# Editing an antibody Fv against a DUF1127 protein

The target was a DUF1127 domain-containing protein from Rhodobacterales.

Target sequence: MTYANDIRSAAPASSASFGGLFKSLAERFARYKVYRETVLELSGLTDRDLADLGMSRASINAVAYEAAYGK

Starting Fv, numbered sequentially along each chain: VH: DVKLVESGGGLVKLGGSLKLSCAASGFKIRFLHMSWVRQTPEKRLELVATIIAFVDDTYHPDTMKGRFTISRDNAKNTLYLQMSSLKSEDTALYYCARQLNNNVPALAYWGQGTTLTVSS VL: DVVMTQTPLSLPVSLGDPASISCRSSQSLLDSNGDTQLHWYLQKPGQSPKLLIYKASNRASGVPDKFSGSGSGTDFTLKISRVEAEDQGVYFCSQSLDLSITFGGGTKLEIK

Every structure and outcome described here came from computational prediction, and none was measured.

## 1. Heavy-chain D56S and N102P

The first candidate combined D56S in CDR-H2 with N102P in CDR-H3, and ranked far worse than the starting design. Heavy-chain Asp56 had made no steady target contact, whereas heavy-chain Asn102 had formed a backbone-to-backbone hydrogen bond with target Leu53 and rested against target Met55. The candidate could not be placed reliably on the target. Proline, rigid and lacking an amide hydrogen, may have disrupted the backbone pairing, but neither edit was tested alone.

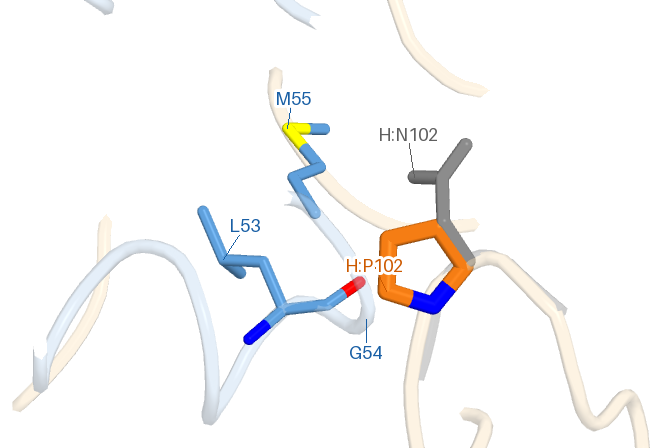
Heavy-chain N102P is laid onto the earlier pose, with the old side chain in gray, the new in orange, and target Leu53, Gly54 and Met55 in blue. In every panel, a dashed line is a polar contact in that particular model; the discussion ignores those that don't recur across predictions.

## 2. Heavy-chain L100F

L100F in CDR-H3 left the ranking about the same. Leucine and phenylalanine both only grazed target Asp52, so the aromatic ring apparently found no additional surface to cover.

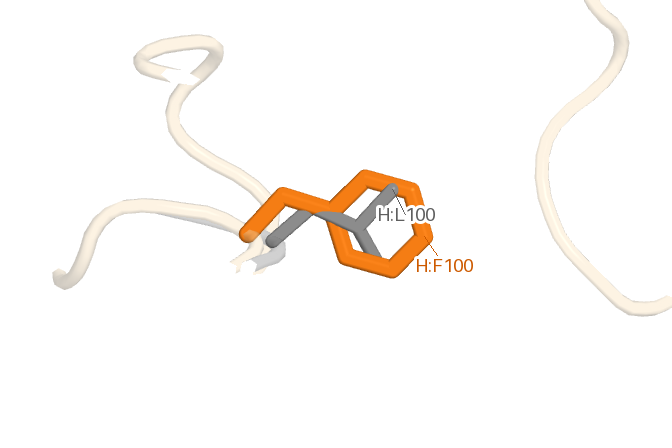
Heavy-chain L100F is shown, with no target residue close enough to draw.

## 3. Heavy-chain F54M

With F54M in CDR-H2, the candidate ranked roughly level with the working design, and the edit was not kept. Phenylalanine had lain against target Thr38, Leu42, Met55, Val63 and Ala67. Methionine retained Thr38, Val63 and Ala67, suggesting that this largely nonpolar patch did not require a ring.

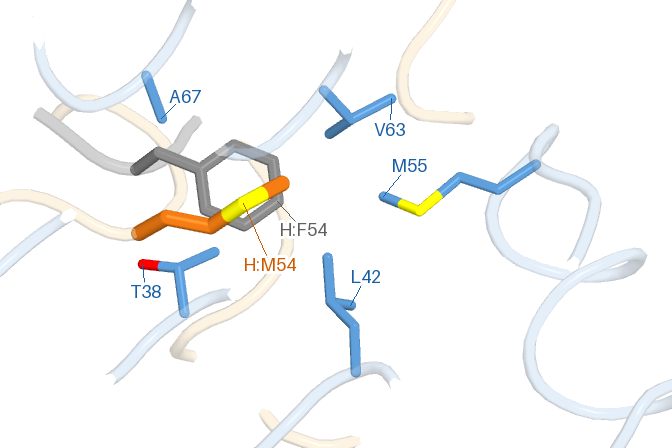
Heavy-chain F54M appears with target Thr38, Leu42, Met55, Val63 and Ala67.

## 4. Heavy-chain L100K

L100K made no appreciable difference to the ranking. Although lysine can pair with a carboxylate, it merely brushed target Asp52, as leucine had. The starting Fv remained the working design.

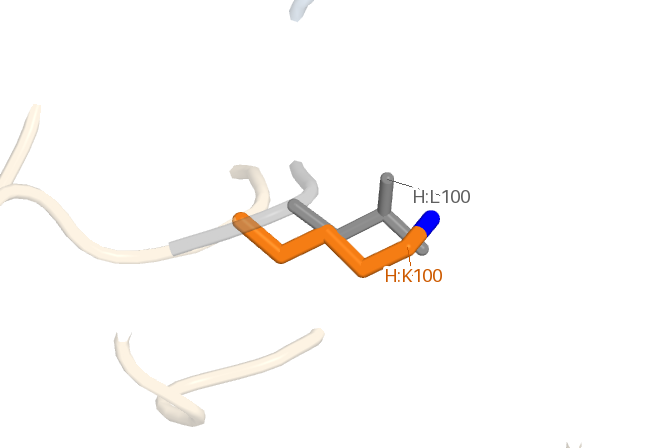
Heavy-chain L100K is shown without target residues, none being near enough.

## 5. Heavy-chain N102I

The N102I candidate was predicted to bind more tightly and became the working design. Isoleucine preserved the backbone hydrogen bond to target Leu53 and the contact with target Met55, and added packing against target Gly54. A main-chain bond needs no polar side chain, so a hydrocarbon could plausibly cover this nonpolar loop without sacrificing it.

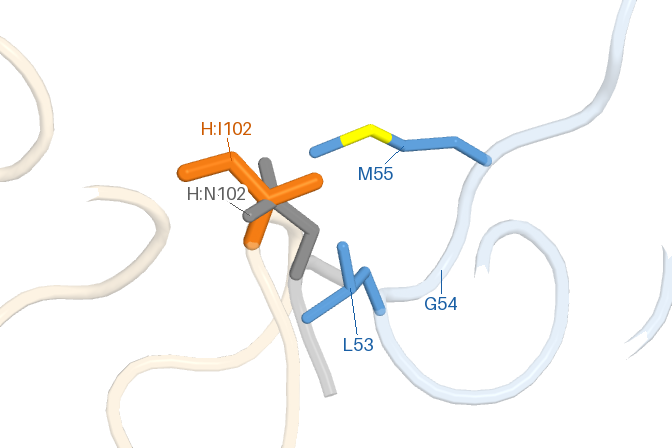
Heavy-chain N102I is drawn beside target Leu53, Gly54 and Met55.

## 6. Heavy-chain R30K

R30K in CDR-H1 ranked about the same and was not adopted. Arginine had made a salt bridge with target Glu41 and a hydrogen bond to target Thr38. Lysine lost that hydrogen bond but kept the bridge and lay against Glu41, suggesting that charge pairing mattered more.

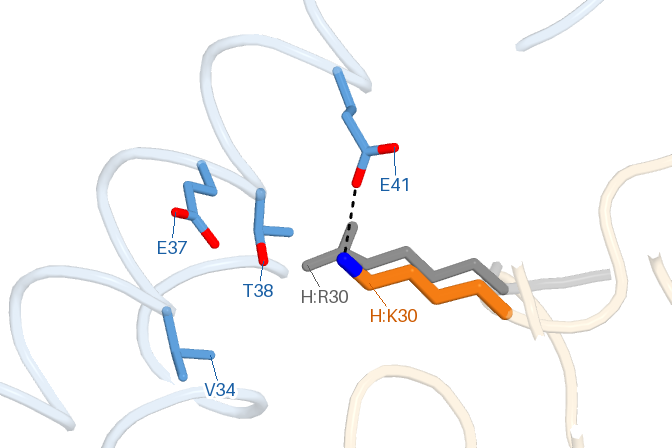
Heavy-chain R30K appears with target Val34, Glu37, Thr38 and Glu41.

## 7. Heavy-chain N101Q

After N101Q in CDR-H3, the ranking was essentially unchanged, and asparagine stayed. Both amides sat against target Leu53 and Gly54. Nearby, heavy-chain Ile102 gained packing with target Leu53, while heavy-chain Asn103 lost its hydrogen bond to the backbone of target Gly54. These changes may have offset each other.

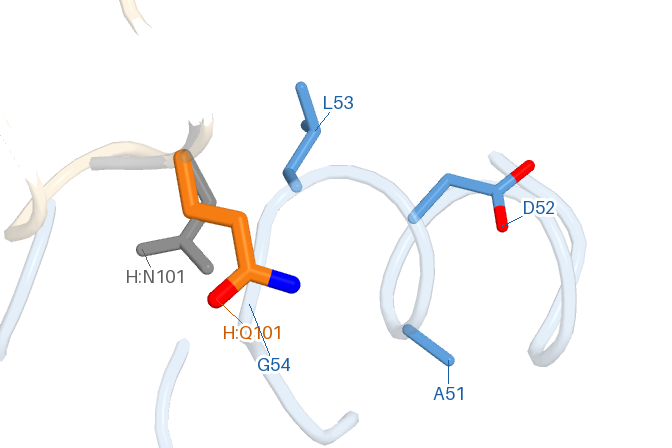
Heavy-chain N101Q is shown with target Ala51, Asp52, Leu53 and Gly54.

## 8. Heavy-chain N101V

N101V ranked lower than the working design. Valine still touched target Leu53 and Gly54, heavy-chain Ile102 gained packing with target Leu53 and Val63, and heavy-chain Asn103 again lost its hydrogen bond. The glutamine candidate had tolerated that loss, so the contacts did not explain the decline. A beta-branched, nonpolar residue may have suited this loop position less well than an amide.

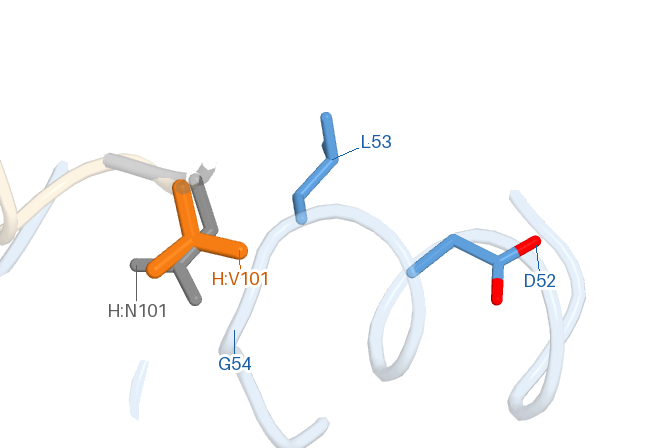
Heavy-chain N101V is drawn with target Asp52, Leu53 and Gly54.

## 9. Heavy-chain F31L

F31L in CDR-H1 ranked higher and was carried forward. Phenylalanine had contacted target Glu41, Leu42, Leu45 and Leu53, and leucine kept all but Leu45. Since no contact was added, the smaller aliphatic side chain may simply have fitted more comfortably among the target's leucines.

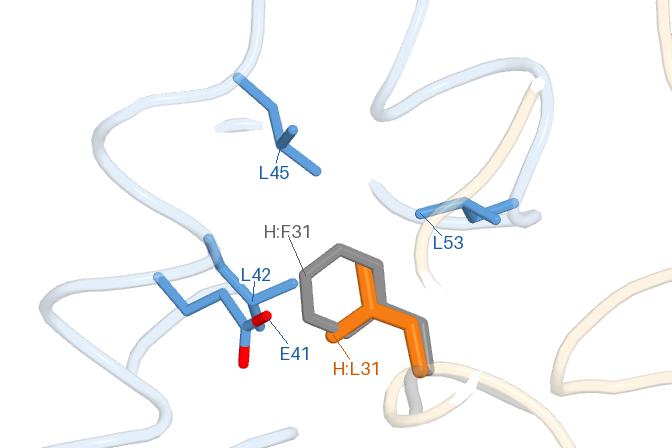
Heavy-chain F31L appears beside target Glu41, Leu42, Leu45 and Leu53.

## 10. Heavy-chain I102Y

I102Y ranked on a par with the working design, which kept isoleucine. Tyrosine retained the backbone bond to target Leu53 and the contact with target Met55, exchanged target Gly54 for Val63, and hydrogen-bonded to target Glu66. Heavy-chain Phe54 picked up target Met55, while heavy-chain Leu31 lost target Leu42. The longer reach apparently redistributed contacts without net benefit.

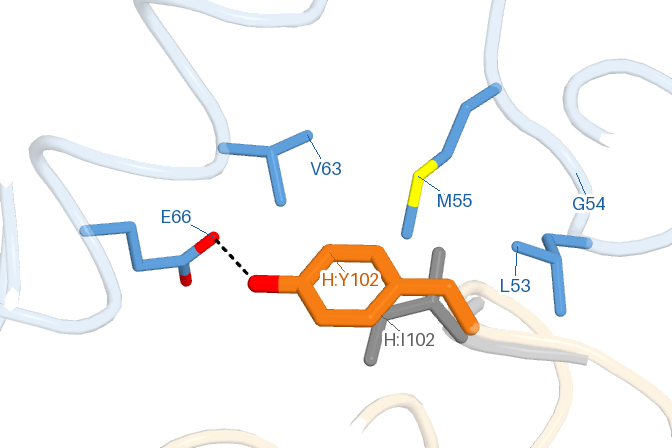
Heavy-chain I102Y is shown with target Leu53, Gly54, Met55, Val63 and Glu66.

## 11. Heavy-chain F54M

F54M, now made on a design carrying N102I and F31L, ranked better and was kept. By this stage phenylalanine touched only target Thr38, Val63 and Ala67, all of which methionine preserved, and heavy-chain Arg30 gained packing against Thr38. Unlike in candidate 3, the flexible thioether cost no contacts, which may explain why the same edit fared differently.

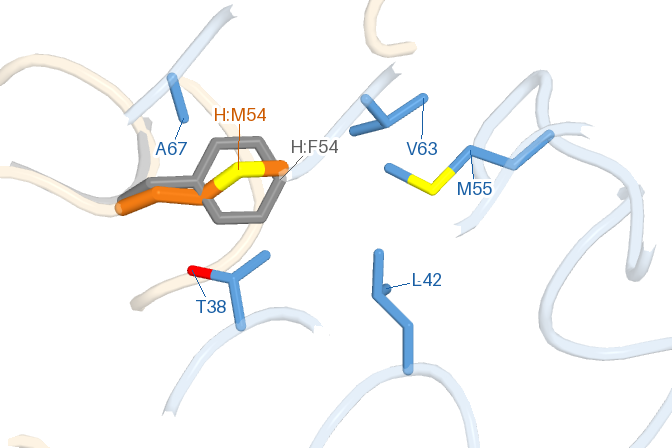
Heavy-chain F54M is drawn with target Thr38, Leu42, Met55, Val63 and Ala67.

## 12. Heavy-chain R30Y

The R30Y candidate ranked far lower. Arginine had packed against and hydrogen-bonded to target Thr38 while forming a salt bridge with target Glu41. With tyrosine, no dependable binding arrangement emerged. Loss of the positive charge was a plausible cause, given that lysine had been tolerated.

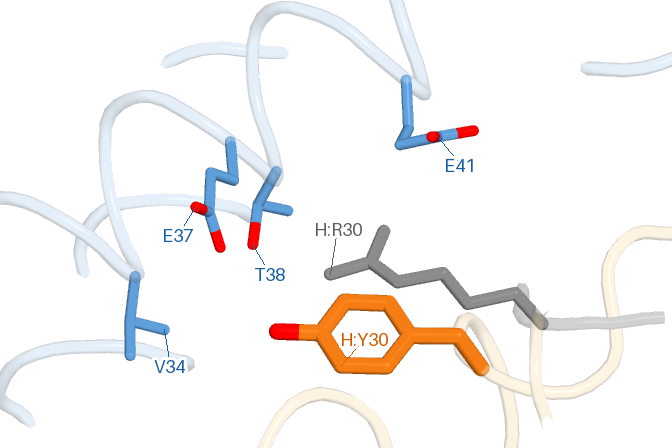
Heavy-chain R30Y appears with target Val34, Glu37, Thr38 and Glu41.

## 13. Heavy-chain K28H

K28H in CDR-H1 scarcely moved the ranking, and the working design stood. Lysine had rested against target Glu41 and formed a salt bridge with it. Histidine kept the packing, replaced the bridge with a hydrogen bond and reached target Leu45, apparently an even trade.

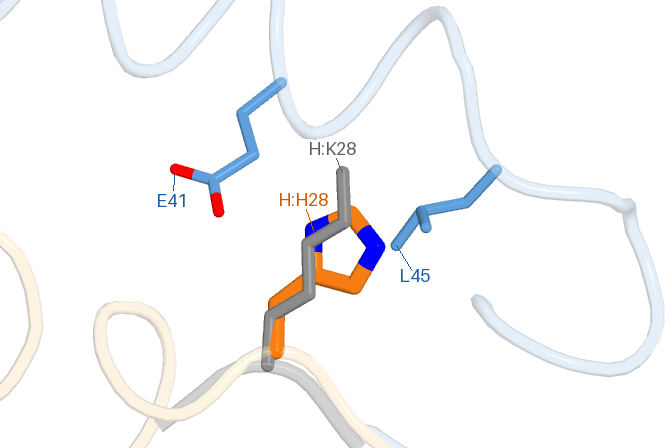
Heavy-chain K28H is shown beside target Glu41 and Leu45.

## 14. Heavy-chain K28H and L32I

Pairing K28H with L32I, also in CDR-H1, gave a candidate predicted to bind more tightly, and both edits were kept. Histidine again traded the salt bridge for a hydrogen bond to target Glu41 and contact with target Leu45. Isoleucine met target Leu53 as leucine had, and heavy-chain Val55 lost contact with target Val34. Because K28H alone had been neutral, the gain appeared to require L32I, alone or in cooperation, although the contacts did not show why.

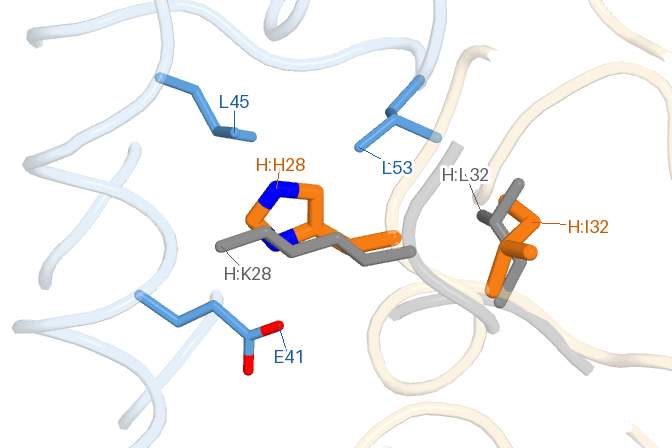
Heavy-chain K28H and L32I appear with target Glu41, Leu45 and Leu53.

## 15. Heavy-chain R30H and L100F

Together, R30H and L100F ranked far worse. Heavy-chain His30 touched and hydrogen-bonded to target Glu41, but lost arginine's salt bridge and its hold on target Thr38. Heavy-chain His28 also lost target Glu41 and Leu45, while heavy-chain position 100 still only skimmed target Asp52. L100F had been neutral earlier, so the shorter, mostly uncharged histidine was the likelier cause, though it was not tested alone.

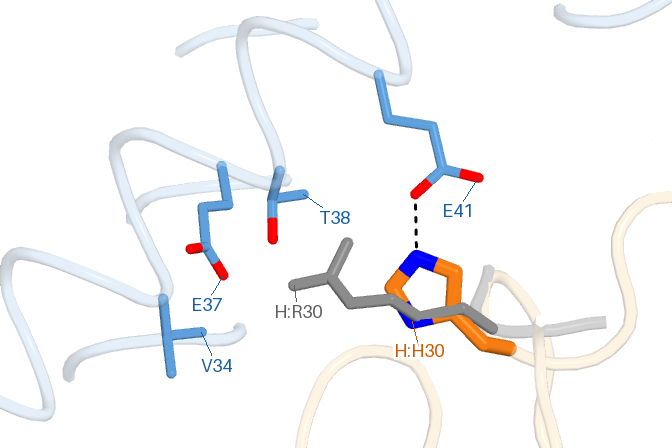
Heavy-chain R30H is drawn with target Val34, Glu37, Thr38 and Glu41.

## 16. Heavy-chain R30P

With R30P, the Fv was predicted to bind far more weakly. Its position on the target was uncertain, leaving no new contacts to interpret. Proline could supply neither arginine's salt bridge to target Glu41 nor a hydrogen-bond donor for target Thr38, and it may also have distorted CDR-H1.

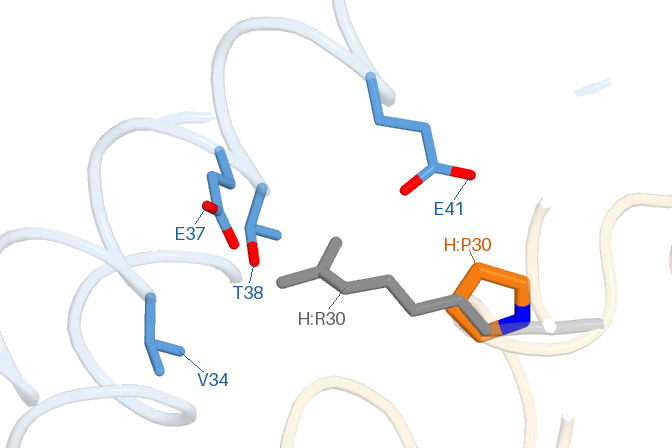
Heavy-chain R30P is laid onto the earlier pose beside target Val34, Glu37, Thr38 and Glu41.

## 17. Heavy-chain L31F and M54F

L31F and M54F restored both original phenylalanines, and the candidate ranked much lower. The rings kept the existing contacts at their positions and added target Leu45 and Leu42, respectively, but heavy-chain His28 lost its interactions with target Glu41 and Leu45. The added bulk may have displaced that histidine, although the two edits' effects could not be separated.

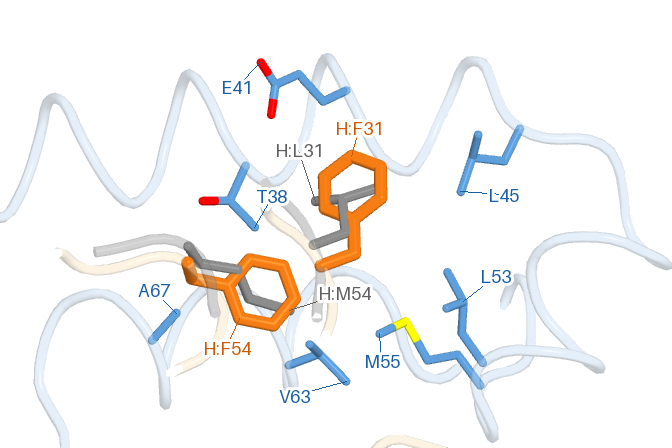
Heavy-chain L31F and M54F appear with target Thr38, Glu41, Leu45, Leu53, Met55, Val63 and Ala67.

## 18. Heavy-chain L31T

L31T ranked far worse than the working design. Threonine still met target Glu41 and Leu42 but no longer reached target Leu53, and heavy-chain Met54 exchanged target Val63 for Leu42. Threonine was probably too short and polar for this leucine-lined site.

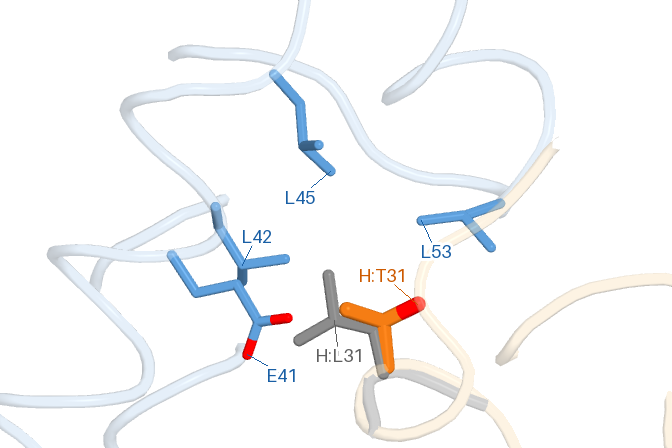
Heavy-chain L31T is shown with target Glu41, Leu42, Leu45 and Leu53.

## The resulting design and what the predictions favored

Candidate 14 was the best overall and ranked far better than the start, with a confidently predicted interface. It carried heavy-chain K28H, F31L, L32I, F54M and N102I, and no light-chain edits.

Final sequence: VH: DVKLVESGGGLVKLGGSLKLSCAASGFHIRLIHMSWVRQTPEKRLELVATIIAMVDDTYHPDTMKGRFTISRDNAKNTLYLQMSSLKSEDTALYYCARQLNINVPALAYWGQGTTLTVSS VL: DVVMTQTPLSLPVSLGDPASISCRSSQSLLDSNGDTQLHWYLQKPGQSPKLLIYKASNRASGVPDKFSGSGSGTDFTLKISRVEAEDQGVYFCSQSLDLSITFGGGTKLEIK

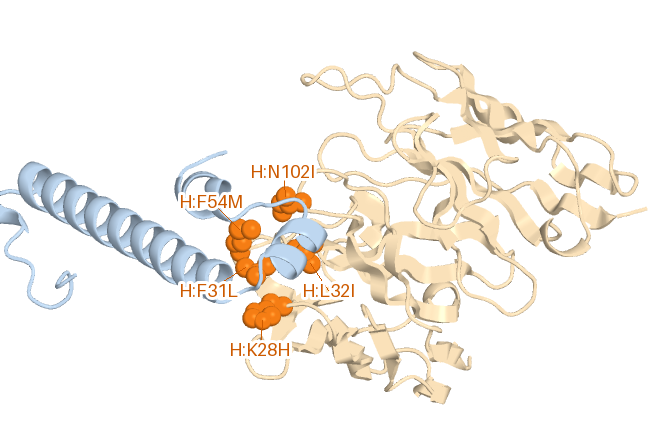
The whole final complex shows the target in pale blue, the binder in pale orange, and side chains that differ from the start as orange spheres.

The heavy-chain loops carried the modelled interface. Opposite target Glu41, the predictions favored a long, positively charged side chain at heavy-chain position 30, either arginine or lysine. For the target's nonpolar surface, they favored medium-sized hydrophobic residues: heavy-chain Leu31 against target Leu42 and Leu53, heavy-chain Ile32 against target Leu53 (tested only alongside heavy-chain His28), and, in the later background, heavy-chain Met54 against target Thr38, Val63 and Ala67.

Along the target loop from Leu53 to Met55, they favored isoleucine or tyrosine at heavy-chain position 102 with its backbone hydrogen bond intact, and an amide at heavy-chain position 101. Neither edit at heavy-chain position 100 offered a gain on its own.

In the heavy chain, the predictions argued against removing the charge at 30, placing threonine at 31 or valine at 101, restoring both phenylalanines at 31 and 54, and, less certainly, introducing proline at 102.